Nanobody substitutions against an MmcQ/YjbR family protein

The target was an MmcQ/YjbR family DNA-binding protein from Bacteroidota.

Target sequence: MNIEEAREYCLSLKNVTECFPFDDVSLVFKVEGKMFLLLPLDTVEPCVSLKCSTDYIEDLRERYMAVEGAWHFNKKYWNTIYLDRDMPDSEIKHWIHHSYREVIAKLPKKIREAYENE

The site comprised Ile3, Glu4 and Arg7 in a helix, Glu18, Leu27, Pro40 and Tyr82 in strands, and the loop residues Phe20, Asp24, Val25, Leu41 to Val44, Trp71 and His72. The binder was a nanobody of 124 residues, numbered sequentially and not by an antibody scheme.

Starting sequence: EVQLVESGGGLVQPGGSLRLSCAASGFTINRNFIIGWVRRAPGKGEELVARLVLILSLTSYADSVKGRFTISADISKNTAYLQMNSLRVEDTAVYYCARYTPRGPPRRGGEKYWGQGTLVTVSS

Structure prediction before any mutation:
């Protein structure tokens, strides 16, 4: 998977916006104002940083060479996935969607109801 | 030698327009670059007003200029541009062209390179 495809998939999700809140080269995707994915534009090896449930986060790091704890984020909740290593594109999209859902799960009930079918 | 040379600044009345140019030499603008326009006004510090991510064809703008400024590049002329419309007194600043490149993996923040700047003065 490349960064163009990763961006396209993020933007296909309901009510996703993109911005540069930290620096000039870190593209961030948000839902309801909350970050669920960071896409650095200045790396030679394409990667994303995303939120992951504590139920899976360590298992993914053990199973895949593509997965490690995120730099500059709380490694308890955030993984970095390298897009061009041993994880298939369909599974990368799964974990992108998982991060989106993890962020939505912490929103107020009134807001979460808009995303029940997403 | 890598150089960015800004031009097109000057004195303009409020509501007017200017087009800034950024001529690159010592390298060729290609899809691996991020091009930016940064301005410095007295008392305000640095503001990134426009960004073009060439590989994504993605433009973004500071809220202060959104809808009034347009960033573009012409690869055949090795030049980037900032079209500034509906200019306001608060747009008065020295405008710099900036280039960002990957430095190698893993890293954060590209190598940033600036030109000498071009002065834009907006006054009655």
């Amino acid at each position: 998977m490349n960064i163009e495809e990763a961006r396209e998939y993020c933007l296909s999700l309901k009510n996703v916006t993109e911005c540069f809140p930290f620096d000039d080269v870190s593209l961030v995707f948000k839902v309801e104002g909350k970050m669920f994915l960071l896409l650095p534009l200045d790396t030679v090896e394409p990667c994303v940083s995303l939120k992951c449930s504590t139920d899976y986060i360590e298992d993914l790091r053990e199973r895949y060479m593509a997965v490690e704890g995120a730099w500059h984020f709380n490694k308890k909740y955030w993984n970095t996935i390298y897009l061009d290593r041993d994880m298939p594109d369909s599974e990368i999209k799964h974990w992108i969607h998982h991060s989106y859902r993890e962020v939505i799960a912490k929103l107020p009930k009134k807001i979460r109801e808009a995303y029940e079918n997403e | 030698e890598v150089q960015l040379v800004e031009s097109g600044g000057g004195l303009v009345q409020p509501g007017g327009s200017l087009r800034l140019s950024c001529a690159a030499s010592g390298f060729t603008i290609n899809r691996n670059f991020i091009i930016g326009w940064v301005r410095r006004a007295p008392g305000k510090g640095e503001e990134l007003v426009a960004r073009l991510v060439l590989i994504l064809s993605l433009t973004s703008y500071a809220d202060s200029v959104k809808g009034r400024f347009t960033i573009s590049a012409d690869i055949s002329k090795n030049t980037a541009y900032l079209q500034m419309n509906s200019l306001r007194v608060e747009d008065t600043a020295v405008y710099y062209c900036a280039r960002y490149t990957p430095r190698g993996p893993p890293r954060r923040g590209g190598e940033k390179y600036w030109g000498q700047g071009t002065l834009v003065t907006v006054s009655s």

All structures and binding changes here were computational predictions, not experimental observations. Each round modified the incumbent, the best design up to that point.

Round 1 tried R108G in CDR3, which scored about level with the starting design. Arg108 had only grazed the target's Asp42 and Trp71, and glycine made no lasting contact, so the long side chain probably contributed little. The starting design remained the incumbent.

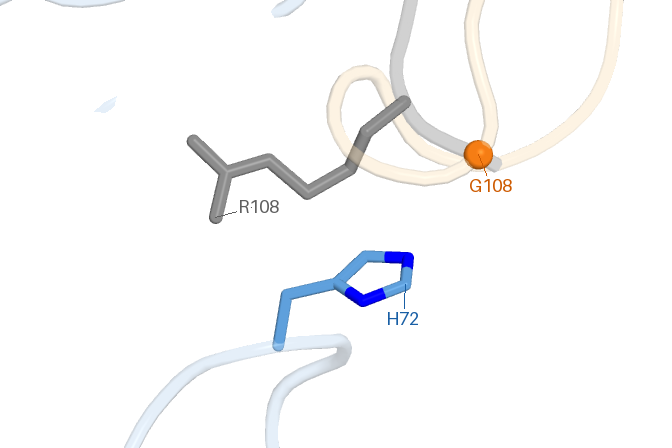
R108G near target His72, with the old binder laid onto the new pose; in close-ups the old side chain is gray, the new one orange and target residues blue. Throughout, dashed lines are the polar contacts of just the one model drawn; the text goes by what most predictions agree on, which may be fewer bonds.

Round 2 combined Y100F and R108E in CDR3, and the pair underperformed in silico. Tyr100 had rested against the target's Asp24 and Val25 and hydrogen-bonded to Asp24, whereas the variant could not be placed reliably. Phenylalanine lacks the hydroxyl for that bond, and Glu108 might have been repelled by target Asp42. The effects could not be separated, and neither substitution was kept.

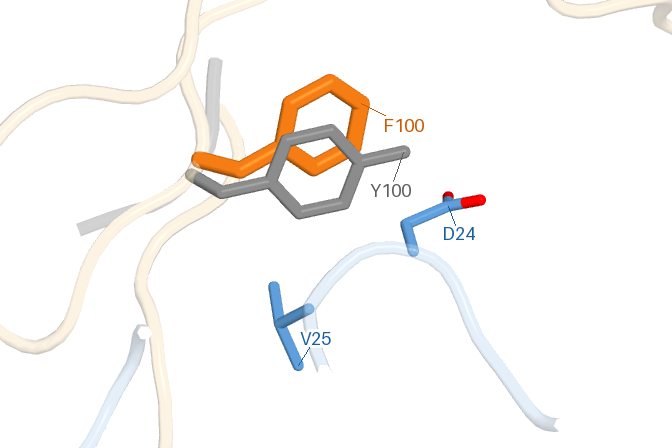
Y100F with target Asp24 and Val25.

In round 3, Y100N alone scored below the incumbent and was dropped. No dependable pose emerged. Asparagine can donate a hydrogen bond, but it was probably too short to reach target Asp24 while also covering Val25 as the tyrosine had.

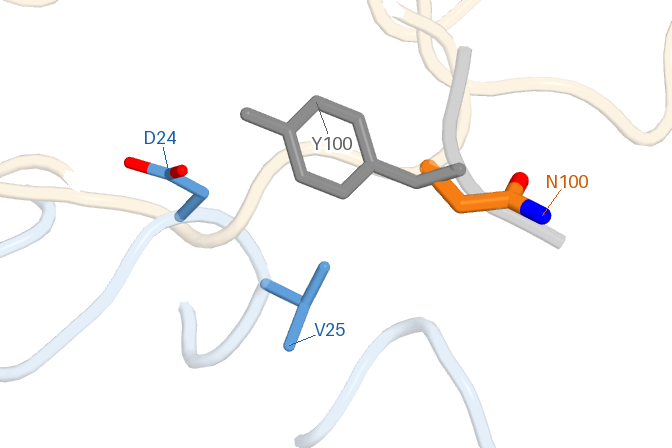
Y100N with target Asp24 and Val25, the variant laid onto the earlier design's pose.

Round 4 introduced I55R in CDR2, and the modelled interface improved. Isoleucine had touched Ile3 and Glu4 on the target's helix, while arginine lay against Ile3 alone. A positive charge near Glu4 may have helped, although no salt bridge appeared at this stage. The variant became the incumbent.

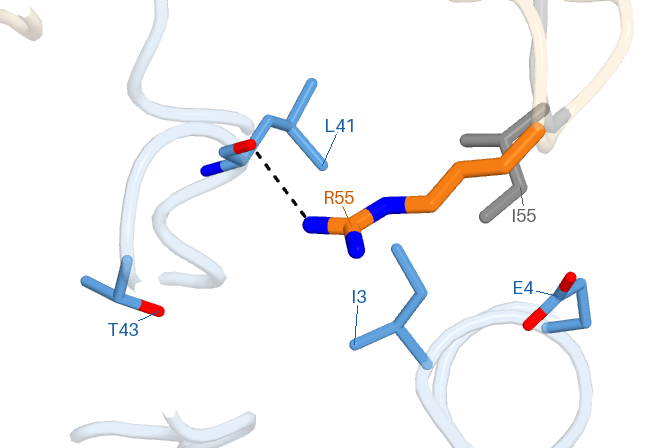
I55R with target Ile3, Glu4, Leu41 and Thr43.

Round 5 replaced two CDR3 prolines through P102K and P105N, and the result outperformed the incumbent in silico. Lys102 kept the proline's contacts with target Asp42 and Val44, while Asn105 gave up a marginal touch on Thr43. The larger changes lay elsewhere: binder Arg103 gained packing and a salt bridge with Asp42, Leu56 reached target Leu41, and Gly110 lost its backbone hydrogen bond to Asp42. Removing proline's backbone constraint may have let the loop settle differently, though neither substitution could be credited alone. Both were carried forward.

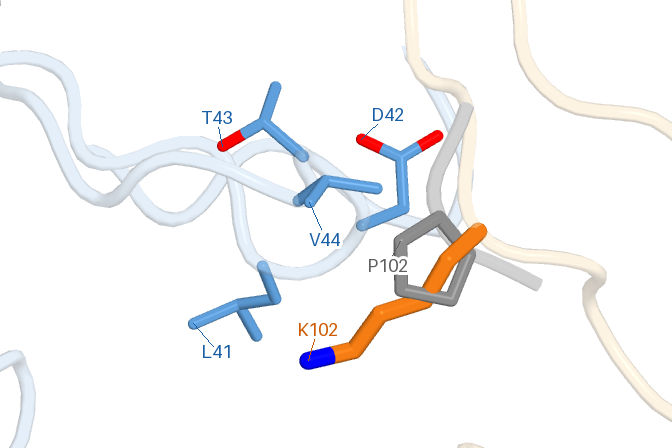
P102K with target Leu41, Asp42, Thr43 and Val44.

G109K in CDR3, tried in round 6, scored above the incumbent and was adopted. Gly109 by then had no persistent contact with the target, and lysine made none either, while binder Arg51 lost its salt bridge to target Asp24. The contacts did not explain the gain, although extra positive charge might have suited this acidic site.

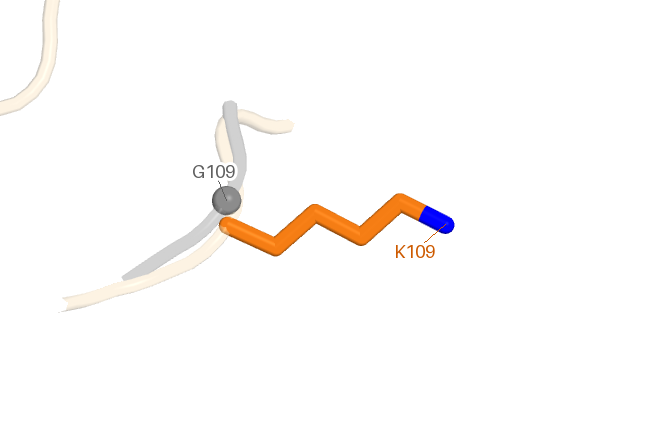
G109K, with no target residue close enough to be drawn.

With I34N in round 7, the modelled interface deteriorated sharply. Ile34 in CDR1 had nestled against the target's Val25 and Leu41, and the variant had no trustworthy pose. A polar amide was probably a poor partner for these hydrophobic side chains, since burying it costs hydrogen bonds to water. Isoleucine stayed.

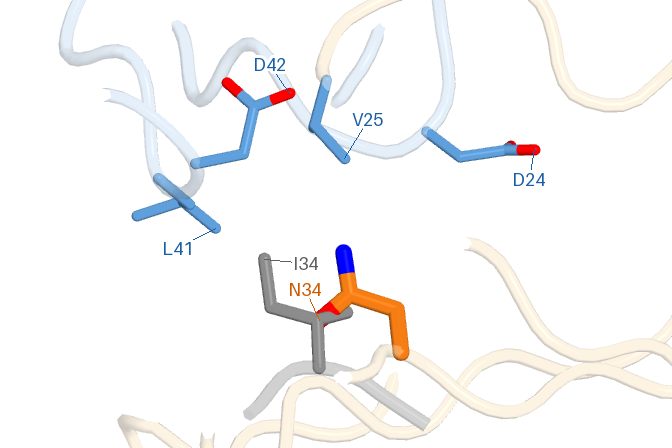
I34N with target Asp24, Val25, Leu41 and Asp42.

Round 8 paired R55T in CDR2 with K102L in CDR3 and scored far below the incumbent. By now Arg55 touched target Ile3 and Glu4 and formed a salt bridge with Glu4, while Lys102 lay against Asp42. The variant could not be positioned with confidence and was discarded. Each substitution removed a positive charge beside an acidic residue, a plausible cause, but their shares were unknown.

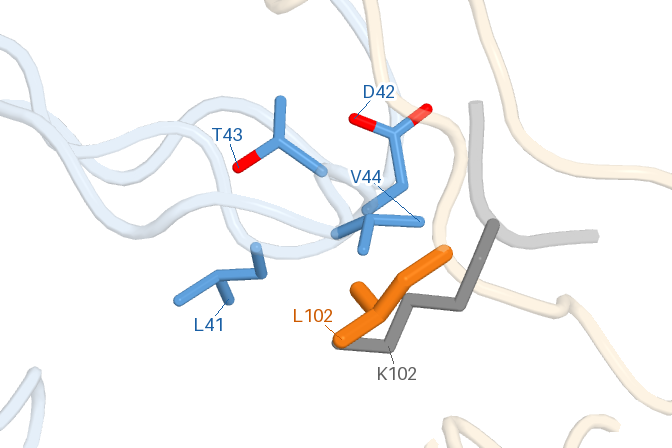
K102L with target Leu41, Asp42, Thr43 and Val44.

Round 9 tested R55Y, which underperformed in silico. Tyrosine still contacted target Ile3 and Glu4 but could not form the salt bridge, and binder Leu58 lost touch with target Leu27. Arginine, which was retained, had now outscored both isoleucine and tyrosine, suggesting that charge mattered more here than bulk.

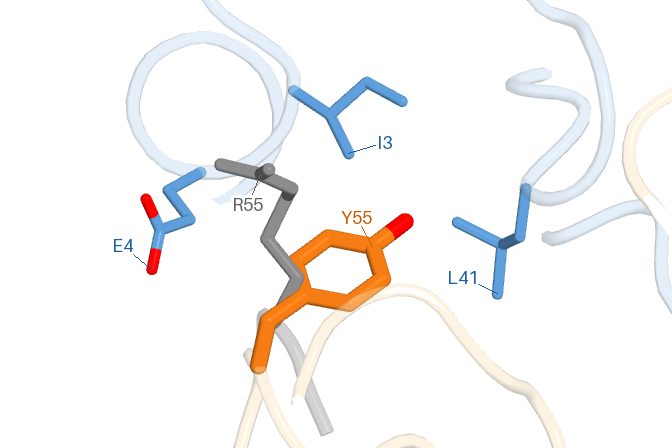
R55Y with target Ile3, Glu4 and Leu41.

In round 10, R51K in CDR2 scored below the incumbent and was set aside. Lysine reproduced the arginine's packing against target Phe20 and Asp24 and its hydrogen bond to the Asp24 backbone. However, binder Ile34 lost contact with target Val25. The broad, flat guanidinium group may have supported the neighbouring packing in a way that charge alone could not.

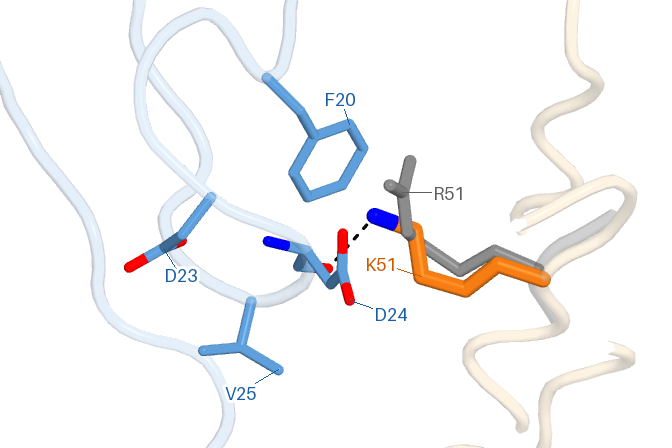
R51K with target Phe20, Asp23, Asp24 and Val25.

Round 11 made T101V in CDR3, and the modelled interface improved, giving a new incumbent. Threonine and valine both only brushed target Asp42, so the contacts offered no explanation. Exchanging a hydroxyl for a methyl preserves the branched shape and may have favored the loop's own packing.

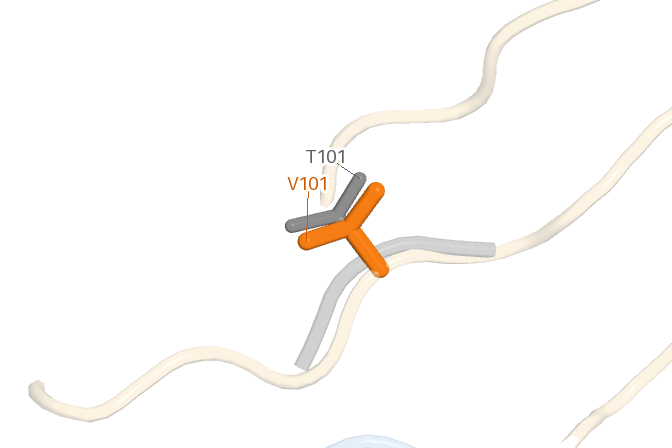
T101V, with no target residue near enough to be shown.

Round 12 joined K102L and R103Q in CDR3, and the variant underperformed badly in silico. Arg103 had made backbone-to-backbone hydrogen bonds with target Asp42 and Val44, packed against Asp42 and Thr43, and formed a salt bridge with Asp42. Gln103 instead hydrogen-bonded to Thr43 and the backbones of Pro40 and Leu41, and lay against Leu41 and Pro46. Position 102 shifted from Asp42 to the target's hydrophobic Ile3 and Leu41. Meanwhile binder Ile34, Leu56 and Pro106 lost their respective contacts with Val25, Leu41 and Trp71. The loop appeared to have slipped without its charges, and the new bonds did not compensate. Neither substitution was kept.

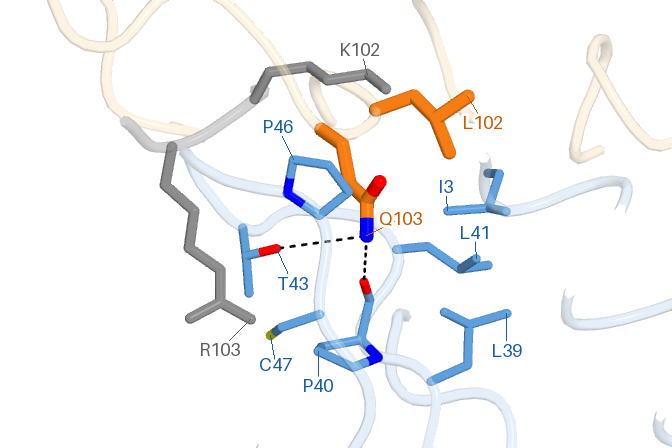
R103Q and K102L with target Ile3, Pro40, Leu41, Thr43 and Pro46, the old binder laid onto the new pose.

L56Q in CDR2, the substitution of round 13, scored far below the incumbent. Leu56 had spanned the target's helix residues Ile3, Glu4 and Arg7 and its loop residue Leu41. Glutamine yielded no reliable pose. Despite the charged neighbours, this position seemed to depend on nonpolar packing, and leucine was retained.

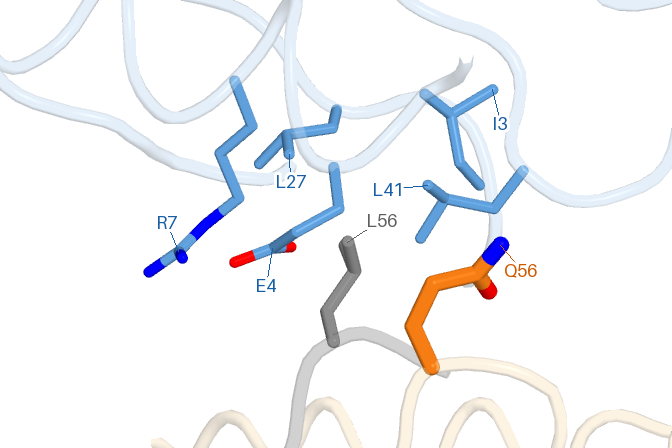
L56Q with target Ile3, Glu4, Arg7, Leu27 and Leu41.

Round 14 tried V101Y, and the modelled interface deteriorated. Tyrosine, like valine, only skimmed target Asp42, leaving the loss unexplained by contacts. Valine stayed, and its lead over both threonine and tyrosine suggested a preference for a compact, nonpolar side chain.

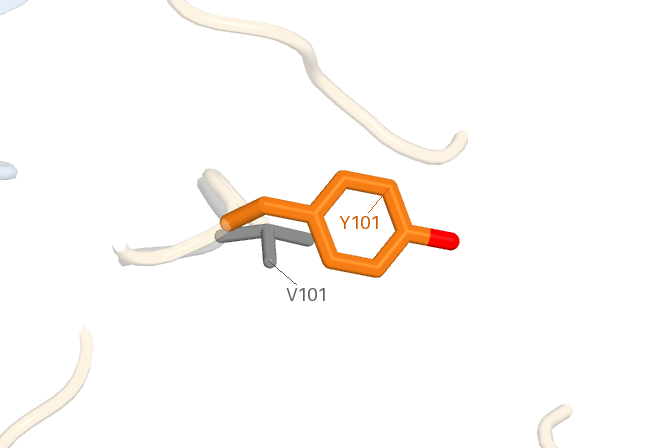
V101Y, with no target residue within drawing range.

Round 15 combined F33S in CDR1 with K112R in CDR3 and outperformed the incumbent in silico. Neither residue at position 33 held a stable contact with the target, and Arg112 kept the lysine's salt bridge to target Asp24. Arginine may have met the carboxylate with better geometry, or serine may have acted indirectly, but the contacts did not settle this. Both were adopted.

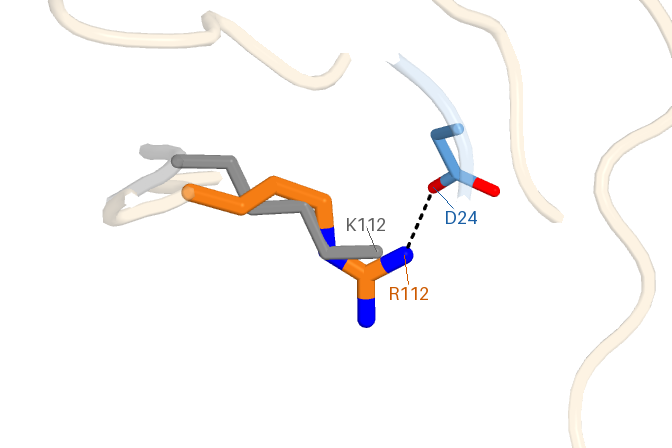
K112R with target Asp24.

In round 16, Y100K and K102I in CDR3 together scored far below the incumbent and were rejected. Tyr100 had still engaged target Asp24 and Val25, and Lys102 lay against Asp42 and now hydrogen-bonded to the Leu41 backbone. The variant found no convincing placement. Losing the aromatic ring, the lysine at 102 or both could have been responsible, and a new positive charge at 100 did not rescue the pair.

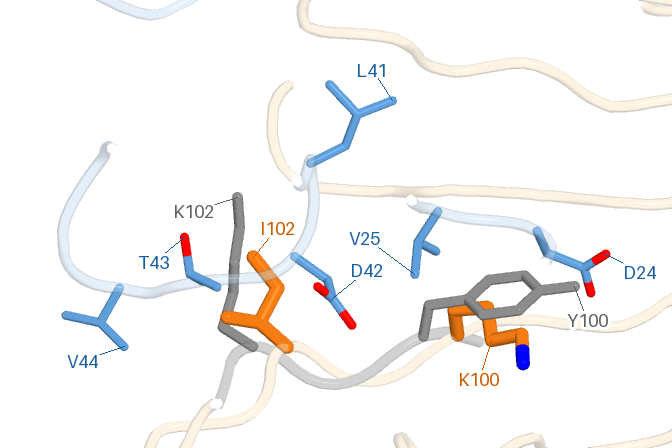
K102I and Y100K with target Asp24, Val25 and Leu41 to Val44.

The best design was the incumbent from round 15, carrying F33S, I55R, T101V, P102K, P105N, G109K and K112R. It scored far above the starting design, and its interface was predicted with confidence.

Final sequence: EVQLVESGGGLVQPGGSLRLSCAASGFTINRNSIIGWVRRAPGKGEELVARLVLRLSLTSYADSVKGRFTISADISKNTAYLQMNSLRVEDTAVYYCARYVKRGNPRRKGERYWGQGTLVTVSS

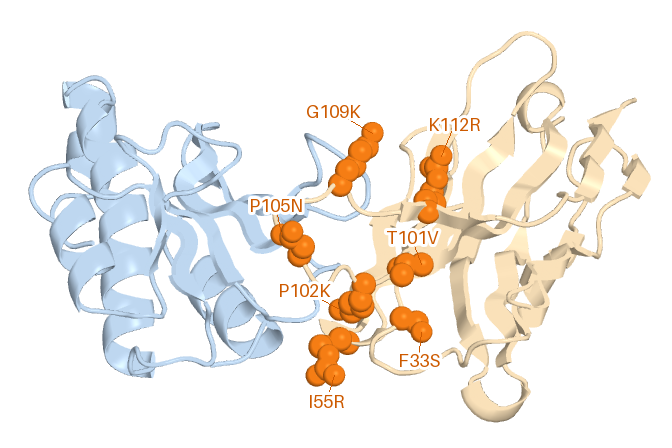
The whole final complex, with the target pale blue, the binder pale orange and side chains that differ from the start as orange spheres.

The predictions favored a hydrophobic centre with positive charges around it. In the centre, binder Ile34, Val53 and Leu56 gathered on target Leu41, with Ile34 extending to Val25 and Leu56 to the helix. Around it, binder Arg55 paired with target Glu4, Lys102 and Arg103 met Asp42, and Arg51, Tyr100 and Arg112 converged on Asp24. Binder Pro106 and Arg107 covered target Trp71, though neither was varied, and a compact valine was preferred at 101 despite scant contact.

The predictions disfavored polar amides at binder positions 34 and 56, lysine at 51, tyrosine at 101 and the uncharged residues tried at 55. Every variant that replaced Tyr100 or put a hydrophobic residue in place of Lys102 also fell behind, although the evidence for 102, as for 103, came only from paired substitutions.